The target, a Mothers against decapentaplegic homolog 5-like protein: VQPVAFEEPKHWCSIAYYELNHRVGEAFQASSTSVLVDGFTDPSNNKIRFCLGVLSNVNRNSTIENTRRYIGKGVHLYYVGGEVYAECLSDSSIFVQSQNCNLHHGFHRTAVCKIPSSCSLKIFDNQEFAQLLFDSVNHGYEAVYELTKMCIIRMSFVK

The starting design, a 65-residue minibinder: QRRIERLVLIAKHTTQKRVEEVERRIREIRRNGRGLSREERERLIEEVKQEMLEKIRLLFKQLFQ

Co-folded model of the target and the binder:
């Protein structure tokens, strides 16, 4: 059997920051099992912290600047046993939209979950996803395409 | 258990990259399809989709038997 080409990833996720649907700064590539996304300005090459406070946006207005105050200590993302968890470290709640999480809990696929301060939520399960992916190949390209969108998880520090 | 977790991550990552490549190729076919009929463009797009599906099937066979 001739082997199929594949890539072993160095990173388990990529985190991109947006303001008003515009990408701000470079994406953060997470290789450590524990990652902080916070509002601070630590400029060091720290592979466990994605500091949003250092990111500039020439189009940022005062409303966005005020909203950034609520990021604070932010969110802790950790990867355990193929499962991804989000822990709210902010004094304010964070809001998460994950199709994988919604499917797992029987929610509508567009549901938004609130994670209160000091609470955690499982937001993705890679083993469950791989099984769904394997099954989807028999249902055609569009099924596979839609399933890969499940890997996109949206988080917001404001409602 | 660690081995299974790695294989799952590899399968996920590889599939995501291949879907990204297919979407790029589809956009290029639709944008730069001058000289091709609509039917010829759609046939080419379907070939790209089926090629990707077969590669994913083989990937899973290779990783998980």
């Amino acid at each position: 059997v001739q082997p199929v080409a594949f890539e072993e990833p160095k990173h388990w996720c990529s985190i991109a920051y947006y303001e008003l649907n515009h990408r701000v700064g470079e994406a953060f590539q997470a290789s450590s099992t524990s990652v902080l996304v916070d509002g601070f300005t630590d400029p060091s090459n720290n592979k466990i912290r994605f500091c949003l406070g250092v990111l500039s946006n020439v189009n940022r207005n005062s409303t966005i600047e005020n909203t950034r105050r609520y990021i604070g200590k932010g969110v802790h993302l950790y990867y355990v046993g193929g499962e991804v968890y989000a822990e709210c470290l902010s004094d304010s709640s964070i809001f998460v939209q994950s199709q994988n999480c919604n499917l797992h809990h029987g929610f509508h696929r567009t549901a938004v979950c609130k994670i209160p301060s000091s609470c955690s939520l499982k937001i993705f399960d890679n083993q469950e996803f791989a099984q769904l992916l394997f099954d989807s190949v028999n249902h055609g390209y569009e099924a596979v395409y839609e399933l890969t969108k499940m890997c996109i998880i949206r988080m917001s520090f404001v409602k | 258990q660690r081995r299974i977790e790695r294989l799952v991550l590899i399968a996920k990552h590889t599939t995501q990259k291949r879907v990204e490549e297919v979407e790029r190729r589809i956009r290029e076919i639709r944008r730069n399809g001058r000289g091709l009929s609509r039917e010829e463009r759609e046939r080419l797009i379907e070939e790209v989709k089926q090629e990707m599906l077969e590669k994913i099937r083989l990937l899973f066979k290779q990783l998980f038997q």

The site combines a largely hydrophobic helical surface, running from target N126 to C151, with the target's N-terminal loop and nearby residues such as W12 and G81. The binder lays two helices across it. All structures and binding outcomes here come from computation rather than experiment. Each variant is built on the best design so far, called the template.

With E to D at position 5 and K to R at position 12, the binder's predicted affinity stays about where it was. Both mutations preserve charge. D5 still sits against target G81 and adds a hydrogen bond to Q127, while R12 keeps the bond to target N126 and trades contact with F124 for a bond to the W12 backbone. The extra bonds bring no clear gain, and the template stands.

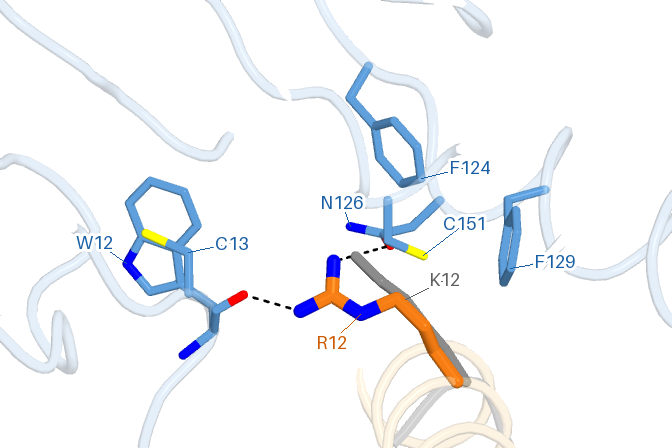
K to R at position 12, with the old side chain in gray, the new one in orange, and target residues including W12, F124 and N126 in blue. These views use one predicted model apiece and draw its polar contacts as dashes; a bond that most other predictions lack is treated as absent in the text.

R to K at positions 2 and 6, plus L to E at 58, gives no real predicted change from the template, which is retained. Position 2 has no lasting contact either way, and K6 preserves the salt bridge to target E8. E58 lies against target V1 and V4, so this spot seems to tolerate a charge.

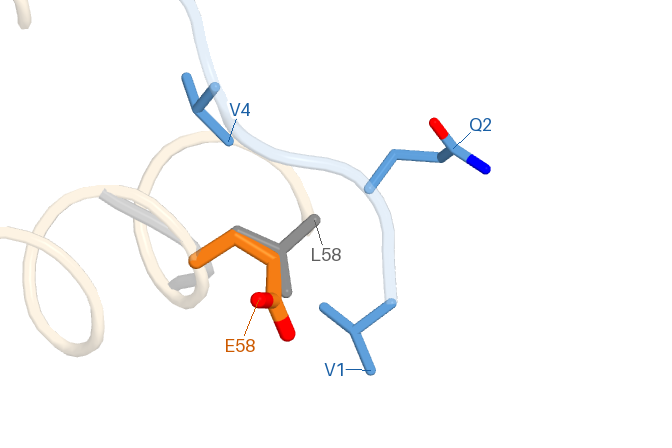
L to E at position 58, beside target V1, Q2 and V4.

The mutations R to N at position 6 and Q to I at 16 leave modelled affinity roughly intact. I16 settles against target T148 and C151, where glutamine only grazed C151, but N6 gives up the salt bridge to target E8. A gain and a loss may be cancelling. Neither mutation is kept.

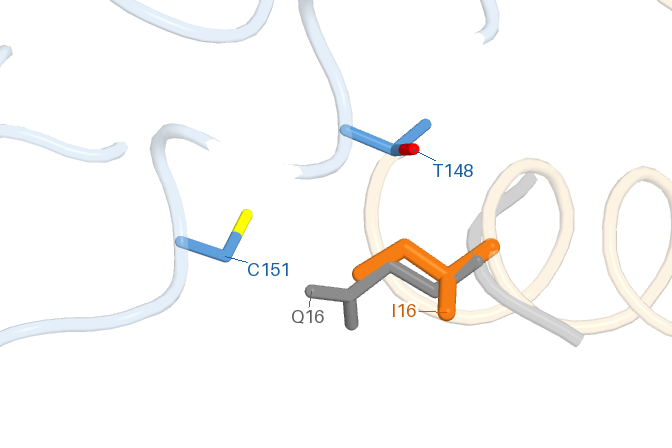
Q to I at position 16, beside target T148 and C151.

With V to A at position 8 and Q to L at 16, predicted affinity rises. L16 puts a hydrophobic side chain on target T148 and C151, this time with binder R6 intact. The smaller A8 lets go of target A130 but stays on N126 and Q127, and binder K17 gains a salt bridge to target E7. Either mutation could be responsible, and both enter the template.

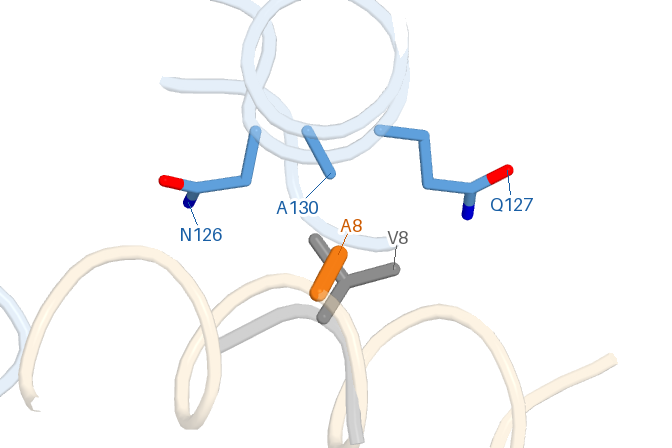
V to A at position 8, beside target N126, Q127 and A130.

A to L at position 11, K to E at 49 and L to V at 58 together make a predicted improvement on the template. L11 covers target A130 and L133, a hydrophobic patch that alanine hardly reached, which plausibly helps. E49 stays on target Y141 without the old salt bridge to E142, and V58 keeps leucine's partners. Binder R6 also gains a hydrogen bond to the backbone of target P9. All three mutations carry forward.

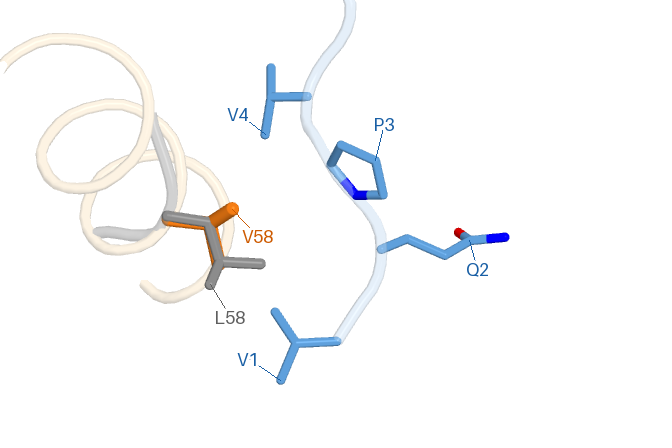
L to V at position 58, beside target V1 through V4.

Mutating E to Y at position 5, L to H at 9 and V to T at 58 compromises computed affinity, so the template holds. Y5 and H9 actually touch more of the target, and H9 hydrogen-bonds to its Y79. However, T58 loses target V1, and binder R6 loses its backbone bond. Burying a polar histidine may cost more than the new contacts repay.

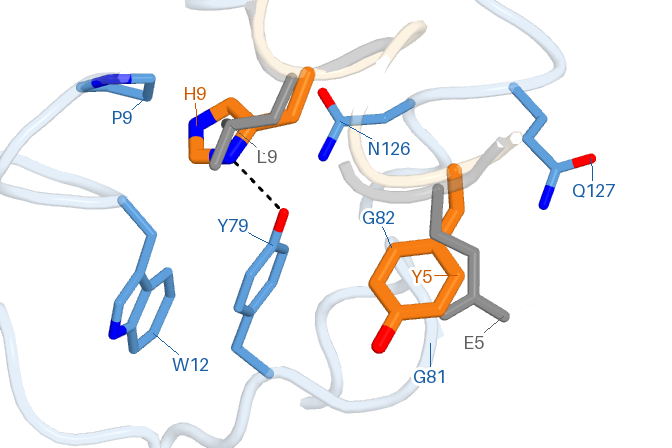
L to H at position 9 and E to Y at 5, near target W12, Y79, G81 and Q127.

With E to V at position 49 and K to H at 55, predicted affinity falls, and the variant is dropped. The new residues keep their respective target partners, Y141 and V4, so the local contacts don't explain the result. The losses lie elsewhere, including binder T14 against target F6 and binder I56 against target V144.

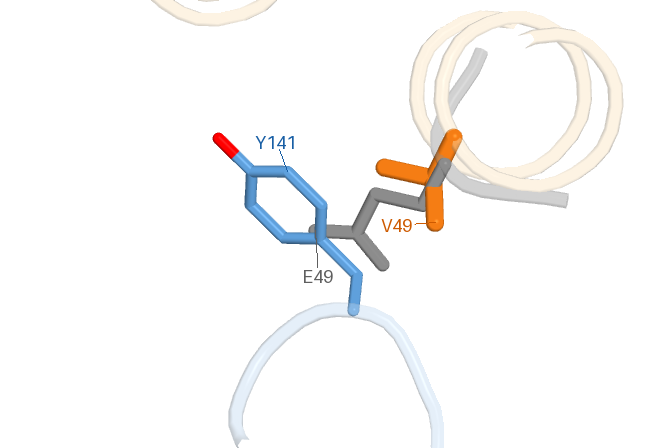
E to V at position 49, beside target Y141.

I to L at position 4 with Q to D at 62 is a large predicted regression. Q62 rested on target P3 and V4 and hydrogen-bonded to the V4 backbone. Aspartate, shorter and lacking an amide donor, holds none of this, while L4 only brushes target Q127. A weaker hold on the target's N-terminal loop is a likely cause, though the mutations aren't separated. Both are discarded.

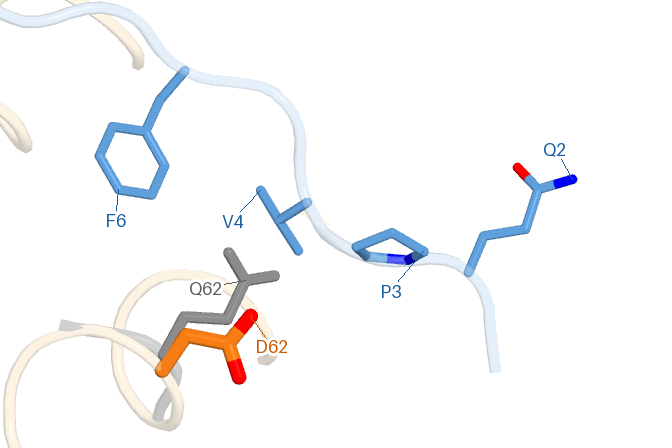
Q to D at position 62, beside target P3, V4 and F6.

The mutations E to Q at position 5, E to D at 23 and R to K at 57 reduce modelled affinity and are not kept. Q5 and K57 stay on target G81 and V137, respectively. D23, one carbon shorter than glutamate, loses the hydrogen bond to target Y141 and most of its contact with Y145, suggesting that reach matters here.

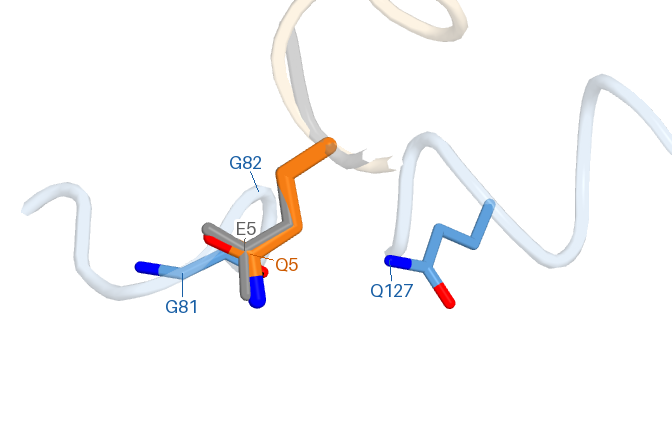
E to Q at position 5, beside target G81, G82 and Q127.

With A to Q at position 8 and L to V at 16, expected affinity drops, leaving the template in place. Q8 loses target N126, and the shorter V16 keeps target C151 but loses T148. Position 8 may now be too bulky, position 16 too small, or both.

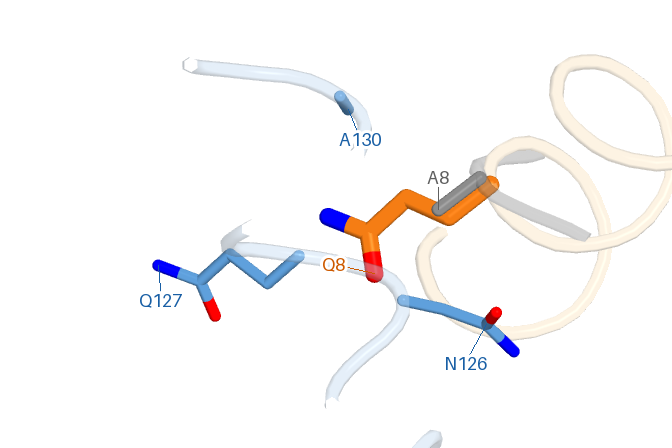
A to Q at position 8, beside target N126, Q127 and A130.

V to W at position 19 with L to F at 59 is predicted to fall far behind the template, and is set aside. The binder adopts a different pose, with W19 on target V144 and T148 instead of Y145, and F59 away from target V4 and F6. The larger rings probably don't fit the original arrangement.

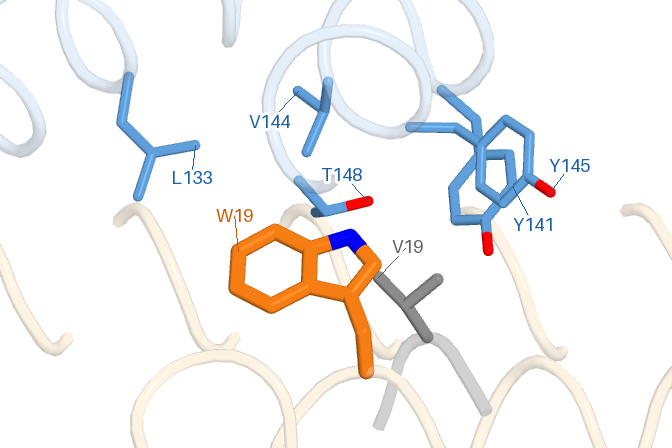
V to W at position 19, near target Y141, V144, Y145 and T148.

Mutating K to R at position 17, R to V at 18 and L to K at 53 weakens predicted binding. R17 loses the salt bridge to target E7, and V18 loses the bond to the backbone of target A5. K53 keeps only target V137, giving up G140 and Y141, a surface that likely suits leucine better than a charge. The template is unchanged.

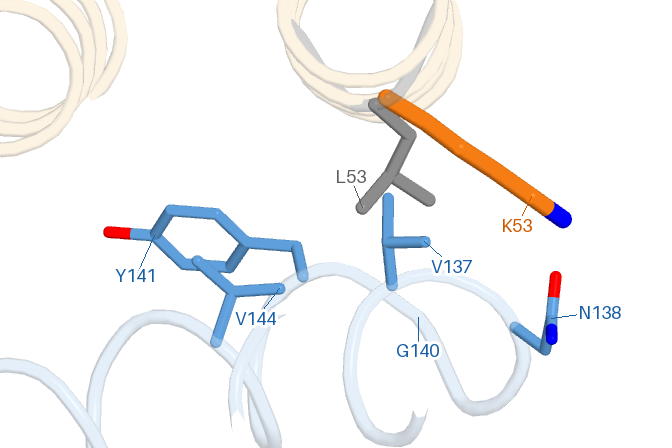
L to K at position 53, beside target V137, G140 and Y141.

With L to N at position 11, E to W at 49 and I to Y at 56, computed affinity falls steeply, and the variant is rejected. The binder can't be placed reliably, so there are no new contacts to read. L11 and I56 previously covered target A130, L133, V137 and V144 between them, and a polar amide and a bulky ring may disrupt that hydrophobic core.

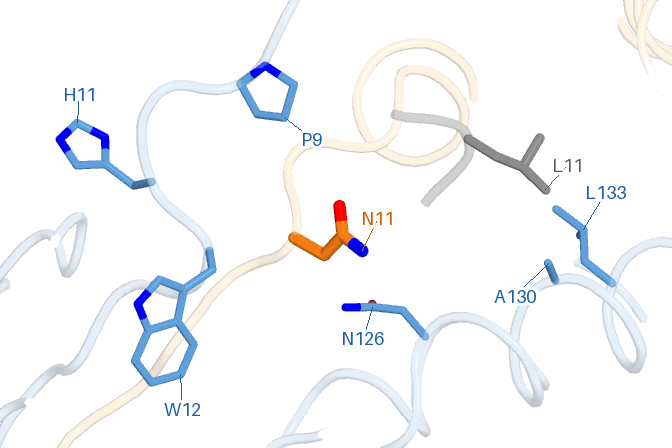
L to N at position 11, overlaid on the template's pose, near target A130 and L133.

L to R at position 16, V to A at 19 and E to D at 54 amount to a large predicted regression, and none is kept. R16 loses target T148, A19 no longer reaches target Y145, and position 54 was marginal already. Thinner hydrophobic cover on this target helix is a reasonable explanation.

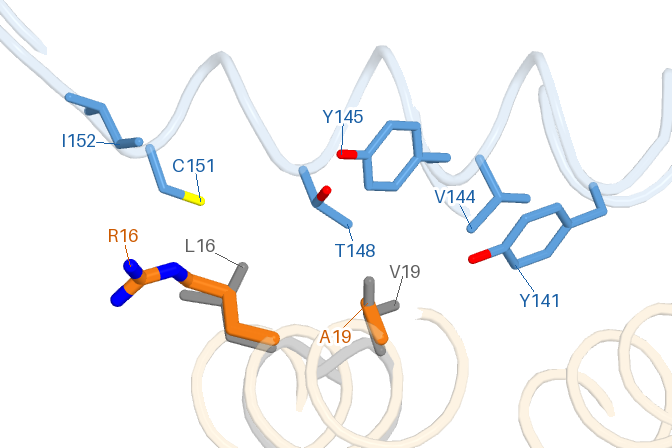
L to R at position 16 and V to A at 19, near target Y145, T148 and C151.

The mutations V to I at position 19 and I to K at 26 boost predicted affinity, and both join the template. With one extra carbon, I19 spans target Y141 as well as Y145. Position 26 only skims Y141 before and after, so I19 is the likelier contributor, though it isn't tested alone. The gain comes even as binder K17 loses its salt bridge.

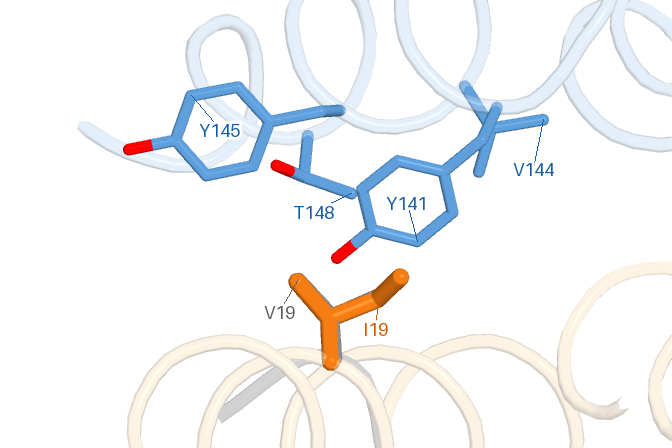
V to I at position 19, beside target Y141, V144, Y145 and T148.

With L to A at position 7, M to A at 52 and F to Q at 60, modelled affinity declines, so the template stays. Position 7 has no stable target contact either way. A52 loses methionine's contact with target Y141, and Q60 meets target F134 with an amide in place of an aromatic ring. Both could weaken hydrophobic packing.

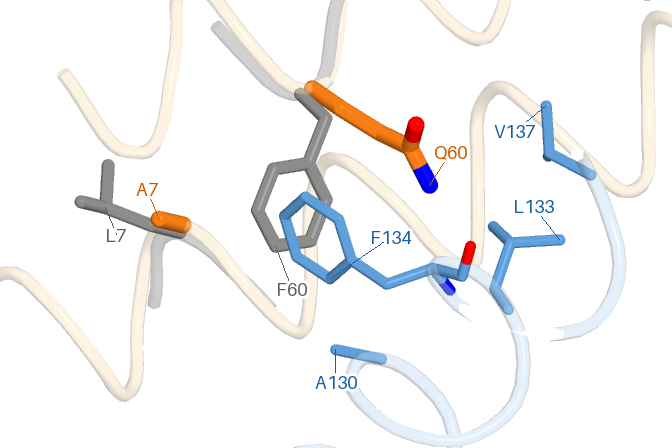
F to Q at position 60 and L to A at 7, with target A130, L133, F134 and V137.

L to V at position 16 with F to Q at 60 is a predicted step back and is not adopted. V16 again loses target T148, Q60 stays on target F134, and binder K12 loses its hydrogen bond to target N126. Each mutation has now appeared in two weaker-ranked variants, though never alone.

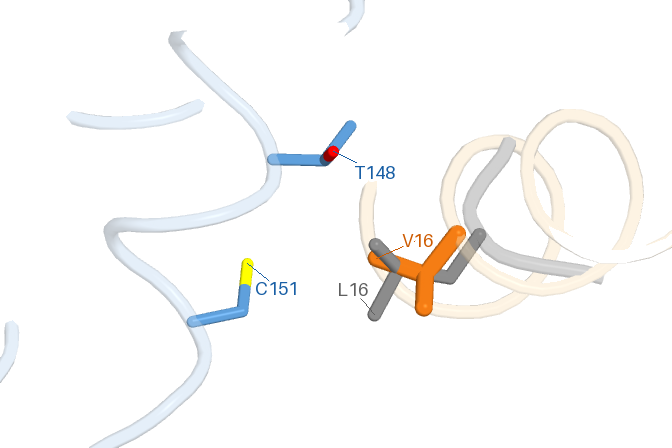
L to V at position 16, beside target T148 and C151.

The best design overall: QRRIERLALILKHTTLKRIEEVERRKREIRRNGRGLSREERERLIEEVEQEMLEKIRVLFKQLFQ

It carries A8, L11, L16, I19, K26, E49 and V58. Its interface is modelled with confidence, and it is predicted to bind far better than the starting design.

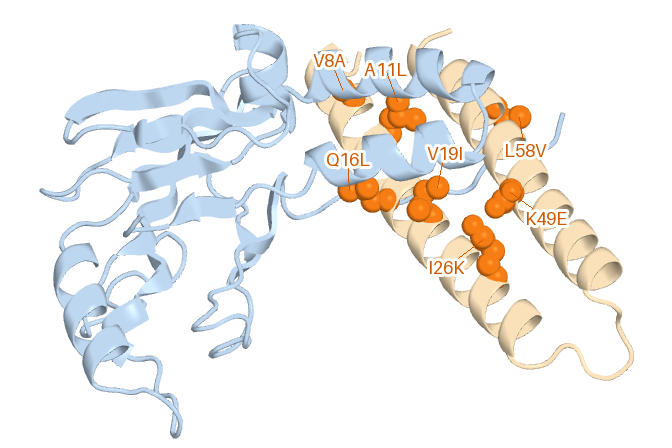
The final complex, with the target in pale blue, the binder in pale orange, and side chains that differ from the start as orange spheres.

For this target, the predictions favor medium-sized hydrophobic side chains along the helical surface: leucine at binder position 11 for target A130 and L133, leucine at 16 for T148 and C151, and isoleucine at 19 for Y141 and Y145. Binder M52, L53, I56 and F60 extend that cover, and a small residue appears to suit position 8. The favored design also keeps polar side chains long enough to reach their target partners: R6 to E8 and P9, K12 to N126, E23 to Y141, and Q62 to the V4 backbone.

Because the mutations come in groups, these preferences are inferences. The predictions argue against very large or very small residues at binder position 19, valine or arginine at 16, aromatic rings at 56 or 59, polar replacements at 11, 53 or 60, and aspartate at 23 or 62.